The target is a death-on-curing family toxin from a Verrucomicrobiota type II toxin-antitoxin system: MKPTPDDCVHLTIEIVLEIHSEALKNFGGSPAIRDEGLLASAVFAPQSTFGGKSPFTDIIEVAAAYLFYLCGNHPFVDGNKRTAMAAAIVFLRLNGIETKPDSANWEKLVLDVAAGRIDRATTTARLRKLVRIG

The starting minibinder: MSELSYKERAVELWREFLRSLNTEPLQKQAKEAVKHFTPEEFERYKDANPDELAIALVLEDIENPPQ

Computed backbone of the complex, before any changes:
């Protein structure tokens, strides 16, 4: 049984930093954080509650929030796109959702989000096509 | 589960995803790309094994998309 947004396992800033370090590993680039406040905002927005309840419909929408806010907030000097993608994938897989190995469509999604071409709702719709819902 | 355990799990889940991308067609594309490497690209990837190279090229395209 899949978690709901109210009982899923969320990422922490420390986990996102580890994902960032791993995403730079074969590539180089600065490990520095550009904006710690924007990093915190991007990590905590998917975990937000309103009246004690998540405003998100399902954990795919939560994953899309991680991708969207990390890309949009640009909290790192380098590796923001890779980290945003990795965070969404790690969140989904940590919560029992299989991700499709469709590198071309993952790349296209991440690039469209980072460029500001699509909103969070569209990001969610595209992300639903990149997972296997059991 | 402790914070350290979740960090280790997160890295492993990311690596599992990357391994799922590393298919024979992707490796073949990577071998073809090597034929056109600049000296800088050879230096950047000199220590990568074939699986690491294929994945690194996908991640490079994400960070620095072709024009």
């Amino acid at each position: 049984m899949k978690p709901t947004p109210d009982d899923c396992v969320h990422l922490t800033i420390e986990i996102v930093l580890e994902i960032h370090s791993e995403a730079l590993k074969n590539f180089g680039g600065s490990p520095a954080i550009r904006d710690e406040g924007l990093l915190a905002s991007a990590v905590f927005a998917p975990q937000s509650t309103f009246g004690g309840k998540s405003p998100f419909t399902d954990i795919i929408e939560v994953a899309a929030a991680y991708l969207f806010y990390l890309c949009g907030n640009h909290p790192f000097v380098d590796g923001n796109k890779r980290t945003a993608m990795a965070a969404a994938i790690v969140f989904l897989r940590l919560n029992g959702i299989e991700t499709k190995p469709d590198s071309a469509n993952w790349e296209k999604l991440v690039l469209d989000v980072a460029a500001g071409r699509i909103d969070r709702a569209t990001t969610t719709a595209r992300l639903r096509k990149l997972v296997r819902i059991g | 589960m402790s914070e350290l355990s979740y960090k280790e799990r997160a890295v492993e889940l990311w690596r599992e995803f990357l391994r799922s991308l590393n298919t024979e067609p992707l490796q073949k594309q990577a071998k073809e790309a090597v034929k056109h490497f600049t000296p800088e690209e050879f230096e950047r990837y000199k220590d990568a094994n074939p699986d690491e190279l294929a994945i690194a090229l996908v991640l490079e395209d994400i960070e620095n998309p072709p024009q």

Every structure and binding outcome here is computed, not measured.

Is the E63K design predicted to bind less or more avidly than the starting design?

Less avidly. The binder's Glu63 forms a salt bridge with target Arg82 and hydrogen-bonds to the backbone of target Gly79. The lysine design cannot be placed reliably, but reversing the charge probably turns attraction into repulsion.

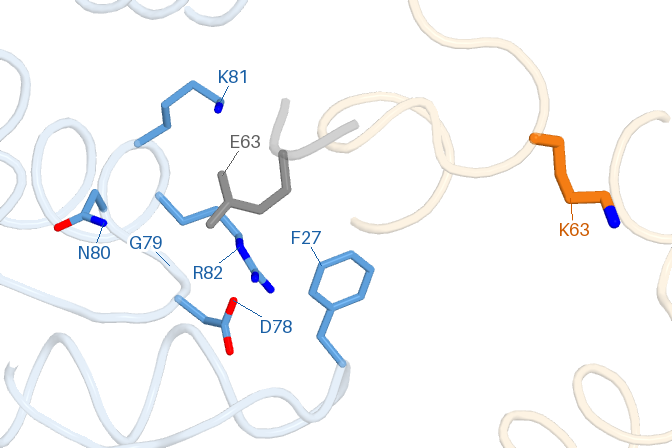
E63K overlaid on the earlier pose near target Gly79 and Arg82, with the old side chain gray, the new orange and target residues blue. Dashes in these pictures mark polar contacts in a single prediction; a bond that most other predictions lack is treated as absent in the text.

Hypothetically, would R15Y with L59V make binding worse or better?

Worse, by prediction. The binder gives up Arg15's salt bridge to target Glu22 and shortens Leu59, which rests against target Arg82. The new pose is uncertain, and either substitution could be responsible.

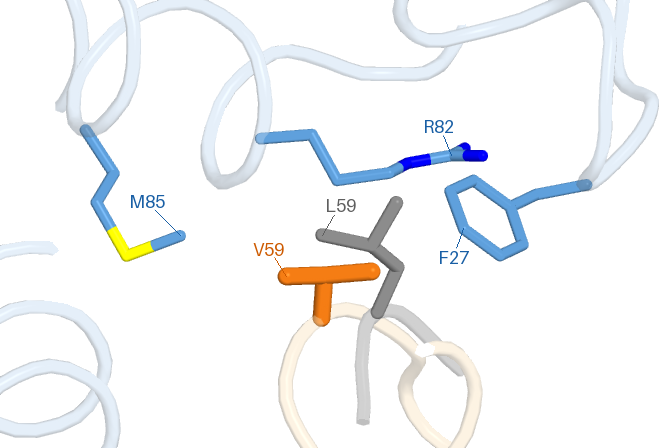
L59V beside target Phe27, Arg82 and Met85.

What is the expected consequence of V58W for binding?

Greatly enhanced binding. The binder's Val58 only grazes target Ser103, whereas tryptophan lies against target Met85, Ser103 and Glu107 and hydrogen-bonds to that glutamate. Its large ring probably fills unused space while offering a hydrogen-bond donor. V58W is carried forward.

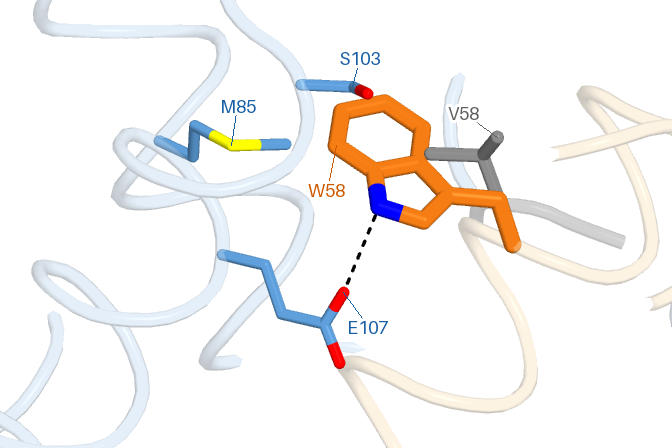
V58W among target Met85, Ser103 and Glu107.

True or false: with L26E and E60D, predicted binding is less tight than in the best design so far?

True. The binder's Glu26 trades packing on target Ser103 for a hydrogen bond. Its shorter Asp60 still touches target Phe27 but loses the salt bridge to target Arg82. Either change may matter.

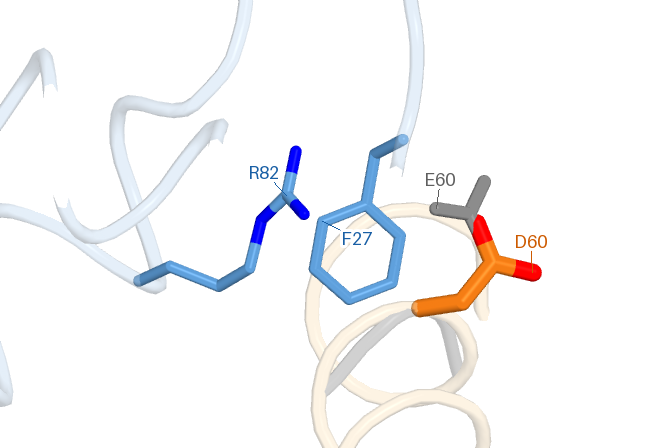
E60D near target Phe27 and Arg82.

How does modelled binding with F17W and E63Y compare with the best design so far?

It is far weaker. The binder's Trp17 adds hydrogen bonds to the target's Thr99 and Lys100 backbone. Binder Tyr63 bonds to target Asp78 but forfeits glutamate's salt bridge and side-chain bonds to the target backbone from Gly79 to Arg82, which plausibly outweighs the gains.

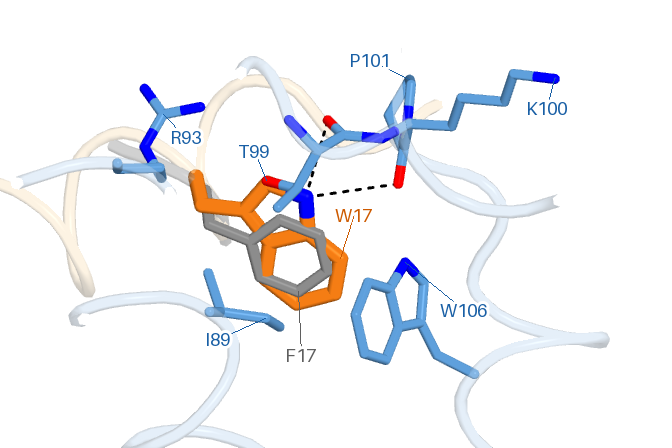
F17W among target Ile89, Arg93, Thr99, Lys100 and Trp106.

Does A10D with S20T compromise predicted binding?

Yes, severely. Replacing the binder's small Ala10 presses a charge against target Ile15 and Val90, probably a poor fit for these hydrophobic residues. Binder position 20 only brushes target Pro101 before and after, making aspartate the likelier cause.

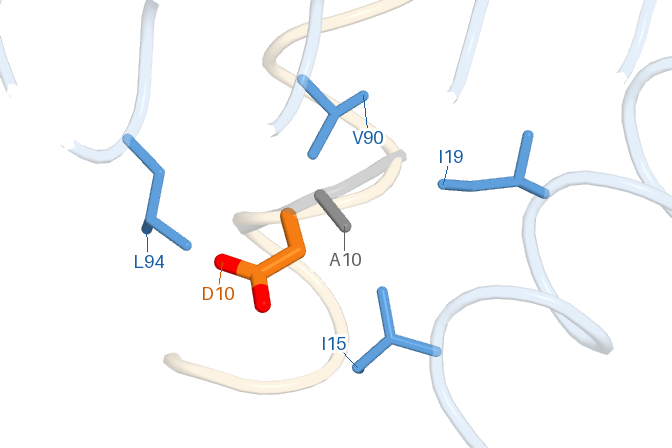
A10D near target Ile15, Ile19 and Val90.

Is the L26F design expected to bind less or more avidly than the best design so far?

Less avidly. Both side chains touch target Ser103, while binder Trp14 loses contact with target Ile89. The contacts offer no clear explanation.

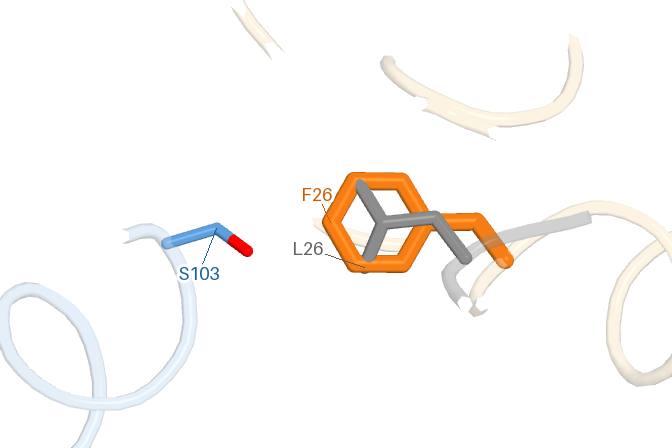
L26F beside target Ser103.

Would I62V with E63M make modelled binding worse or better?

Much worse. The binder's Val62 exchanges target Met85 for Lys81. Its uncharged Met63 still touches target Arg82 but lacks glutamate's salt bridge and side-chain hydrogen bonds, again suggesting that this site favors an acid.

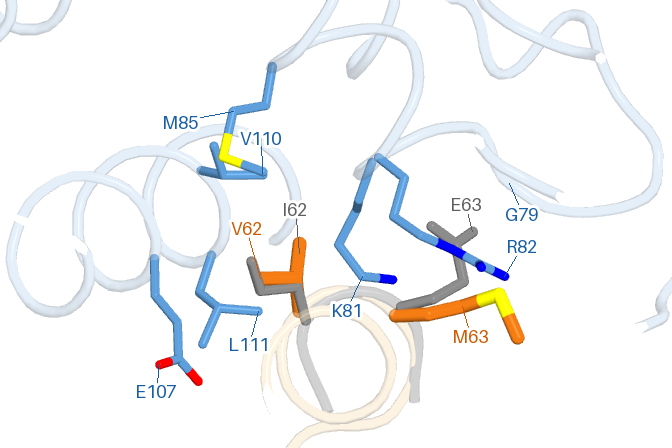
I62V and E63M near target Lys81, Arg82, Met85 and Glu107.

What do Y6F and V11A together do to predicted binding?

They leave it essentially unaltered and are not kept. The binder's Phe6 loses target Val9 but retains Ile15 and Leu94, while its Ala11 loses target Glu18 but retains Glu22. The lost contacts appear dispensable.

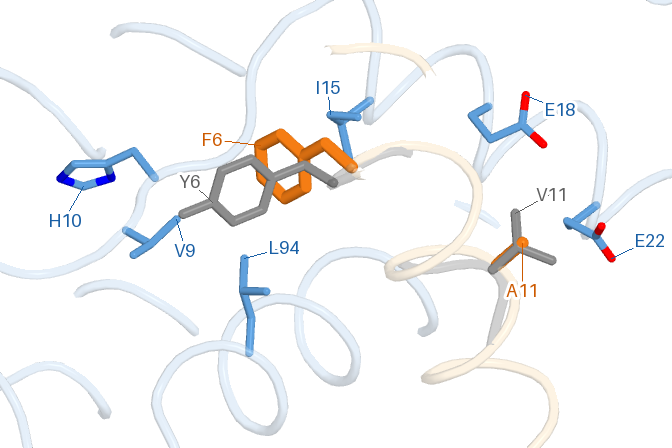
Y6F and V11A near target Val9, Ile15, Glu18, Glu22 and Leu94.

True or false: K7R loosens predicted binding relative to the best design so far?

False; binding is roughly equal, so the binder keeps Lys7. Arginine turns packing against target Glu18 into a salt bridge and also touches target Ile15. These additions bring no evident benefit.

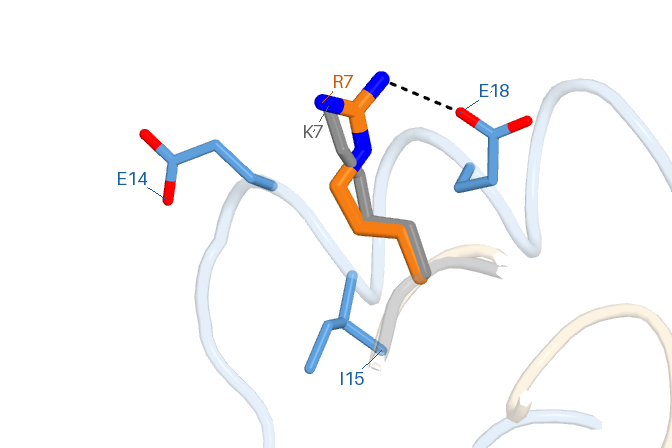
K7R beside target Glu14, Ile15 and Glu18.

How is the design with D61H and E63D predicted to bind, compared with the best design so far?

More tightly, and both substitutions are carried forward. The binder's Asp61 has no stable partner, whereas His61 hydrogen-bonds to target Glu107. Binder Asp63 preserves the salt bridge and bonds to the backbone of target Lys81 and Arg82. Binder Tyr45 and Ala48 also gain contact with target Phe27. Neither substitution can be credited alone.

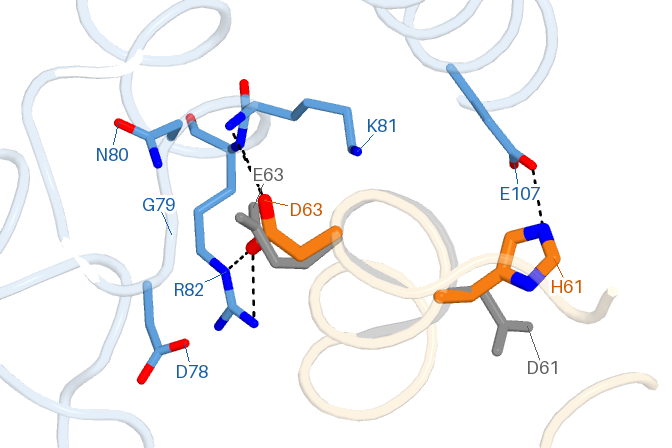
D61H and E63D near target Lys81, Arg82 and Glu107.

Is S20P with D63E expected to compromise binding?

Yes, greatly. The binder's Glu63 regains its broader backbone bonding, yet its Arg44, Tyr45 and Ala48 all leave target Phe27. Binder Pro20 meets target Pro101 but may distort its own helix, so the loss cannot be pinned on glutamate.

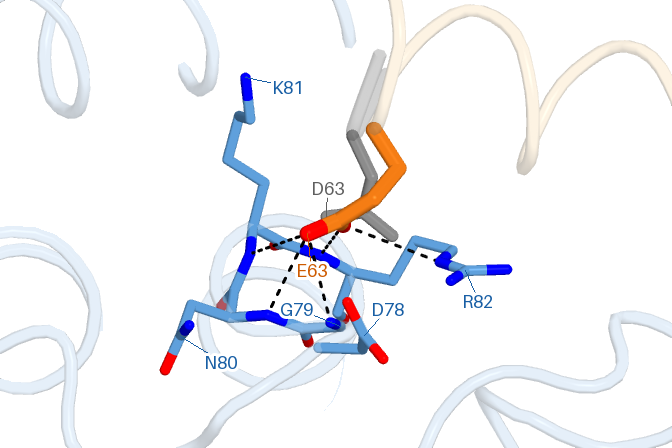
D63E beside the target stretch from Asp78 to Arg82.

Does the modelled D63Q design bind less or more avidly than the best design so far?

Far less avidly. Glutamine bonds to the backbone of target Gly79 but loses aspartate's salt bridge and side-chain bonds to the backbone of target Lys81 and Arg82. Packing around target Phe27 also thins. The missing negative charge is the likely cause, though extra length may contribute.

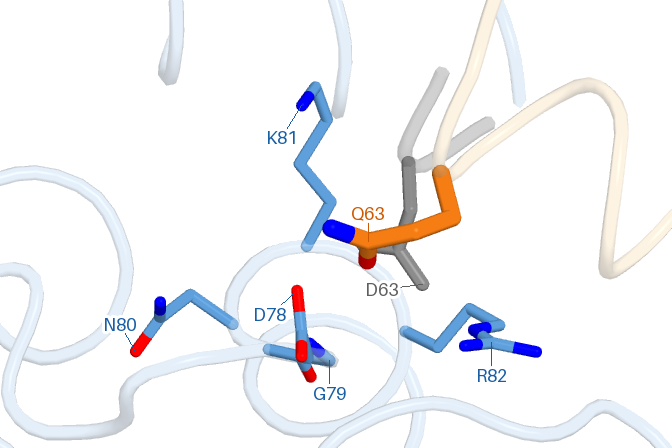
D63Q near target Gly79, Lys81 and Arg82.

Would F17E make predicted binding worse or better?

Worse. The binder's Phe17 nestles against target Ile89, Arg93 and Trp106. Glutamate gains a salt bridge to target Arg93 and a hydrogen bond to Thr99, but loses Trp106. Those bonds probably cannot repay the cost of putting a charge in a largely hydrophobic pocket.

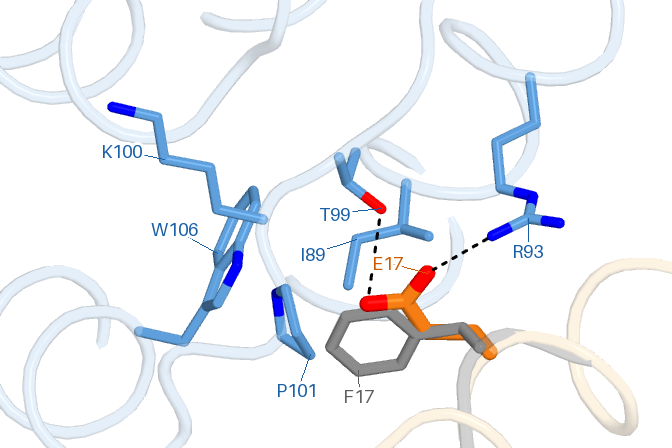
F17E among target Ile89, Arg93, Thr99 and Trp106.

What is the computed consequence of W14Y with W58H?

Sharply reduced binding. The binder's Tyr14 keeps target Glu22 and Ala86 and adds Ala23. Its smaller His58 loses target Met85 and the hydrogen bond to Glu107. Undoing those tryptophan contacts plausibly hurts, although W14Y may share the blame.

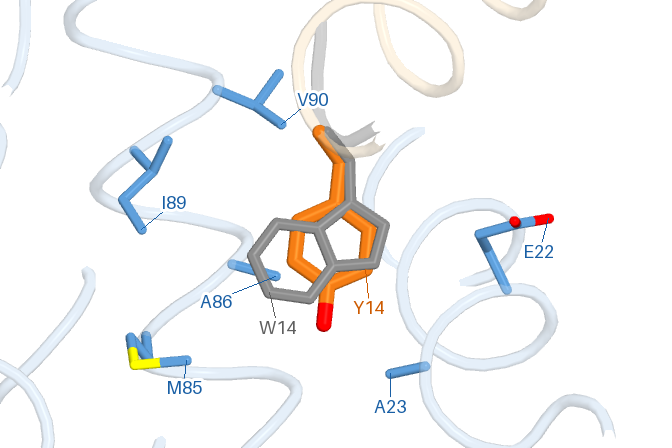
W14Y near target Glu22, Ala23 and Ala86.

True or false: the N22S design is predicted to bind less tightly than the best design so far?

True. The binder's loop residue Asn22 has no lasting target contact, and serine scarcely reaches target Pro101. Binder Arg44 leaves target Phe27, but the local contacts do not explain the result.

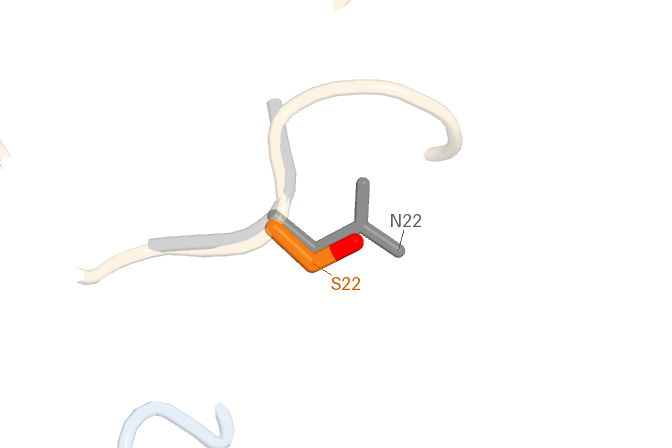
N22S, with no target residue close enough to draw.

How does expected binding with R9K and L13A compare with the best design so far?

It is about the same, and neither substitution is kept. Binder position 9 skims target Leu94 either way. Binder Ala13 loses target Leu94 but touches Val90 and Arg93, and its backbone hydrogen-bonds to that arginine, perhaps compensating.

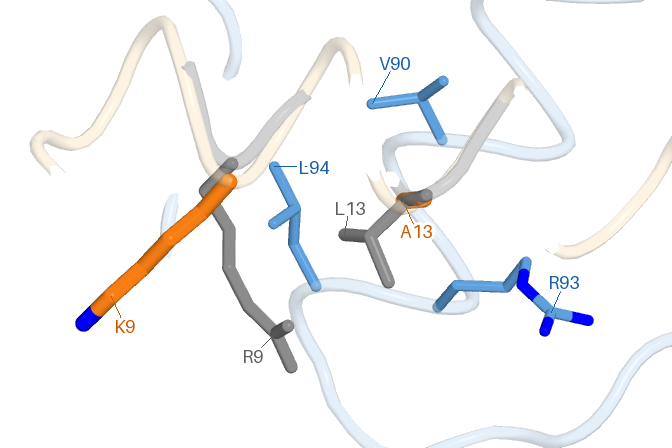
R9K and L13A near target Val90, Arg93 and Leu94.

The best design overall carries V58W, D61H and E63D and is predicted to bind far better than the start: MSELSYKERAVELWREFLRSLNTEPLQKQAKEAVKHFTPEEFERYKDANPDELAIALWLEHIDNPPQ

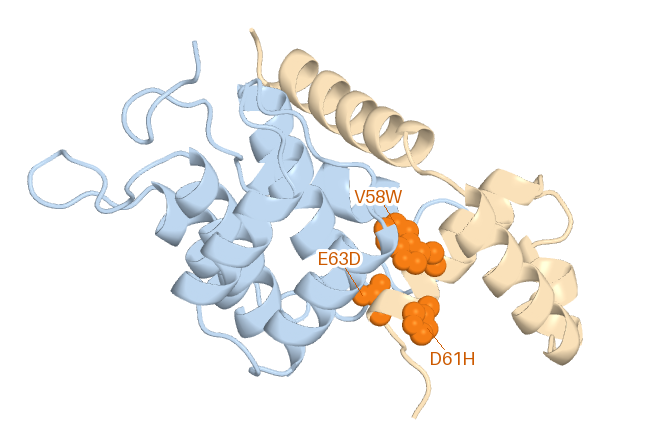
The final complex, with the target pale blue, the binder pale orange and the V58W, D61H and E63D side chains as orange spheres.

The predictions favor an acid at binder position 63, meeting target Arg82 and the neighboring backbone, and tryptophan at binder position 58, spanning target Met85, Ser103 and Glu107. The best combination pairs the binder's Asp63 with His61, a hydrogen-bond partner for target Glu107. On the binder's first helix, they favor phenylalanine at 17, against target Ile89, Arg93 and Trp106, and probably a small nonpolar residue at 10. Binder positions 6, 7, 9, 11 and 13 tolerate the substitutions tried.

In the binder, the predictions disfavor a neutral or positive residue at 63, glutamate at 17, serine at 22 and phenylalanine at 26. Aspartate at 10 or 60, proline at 20 and histidine at 58 also look risky, though each is seen only alongside another substitution.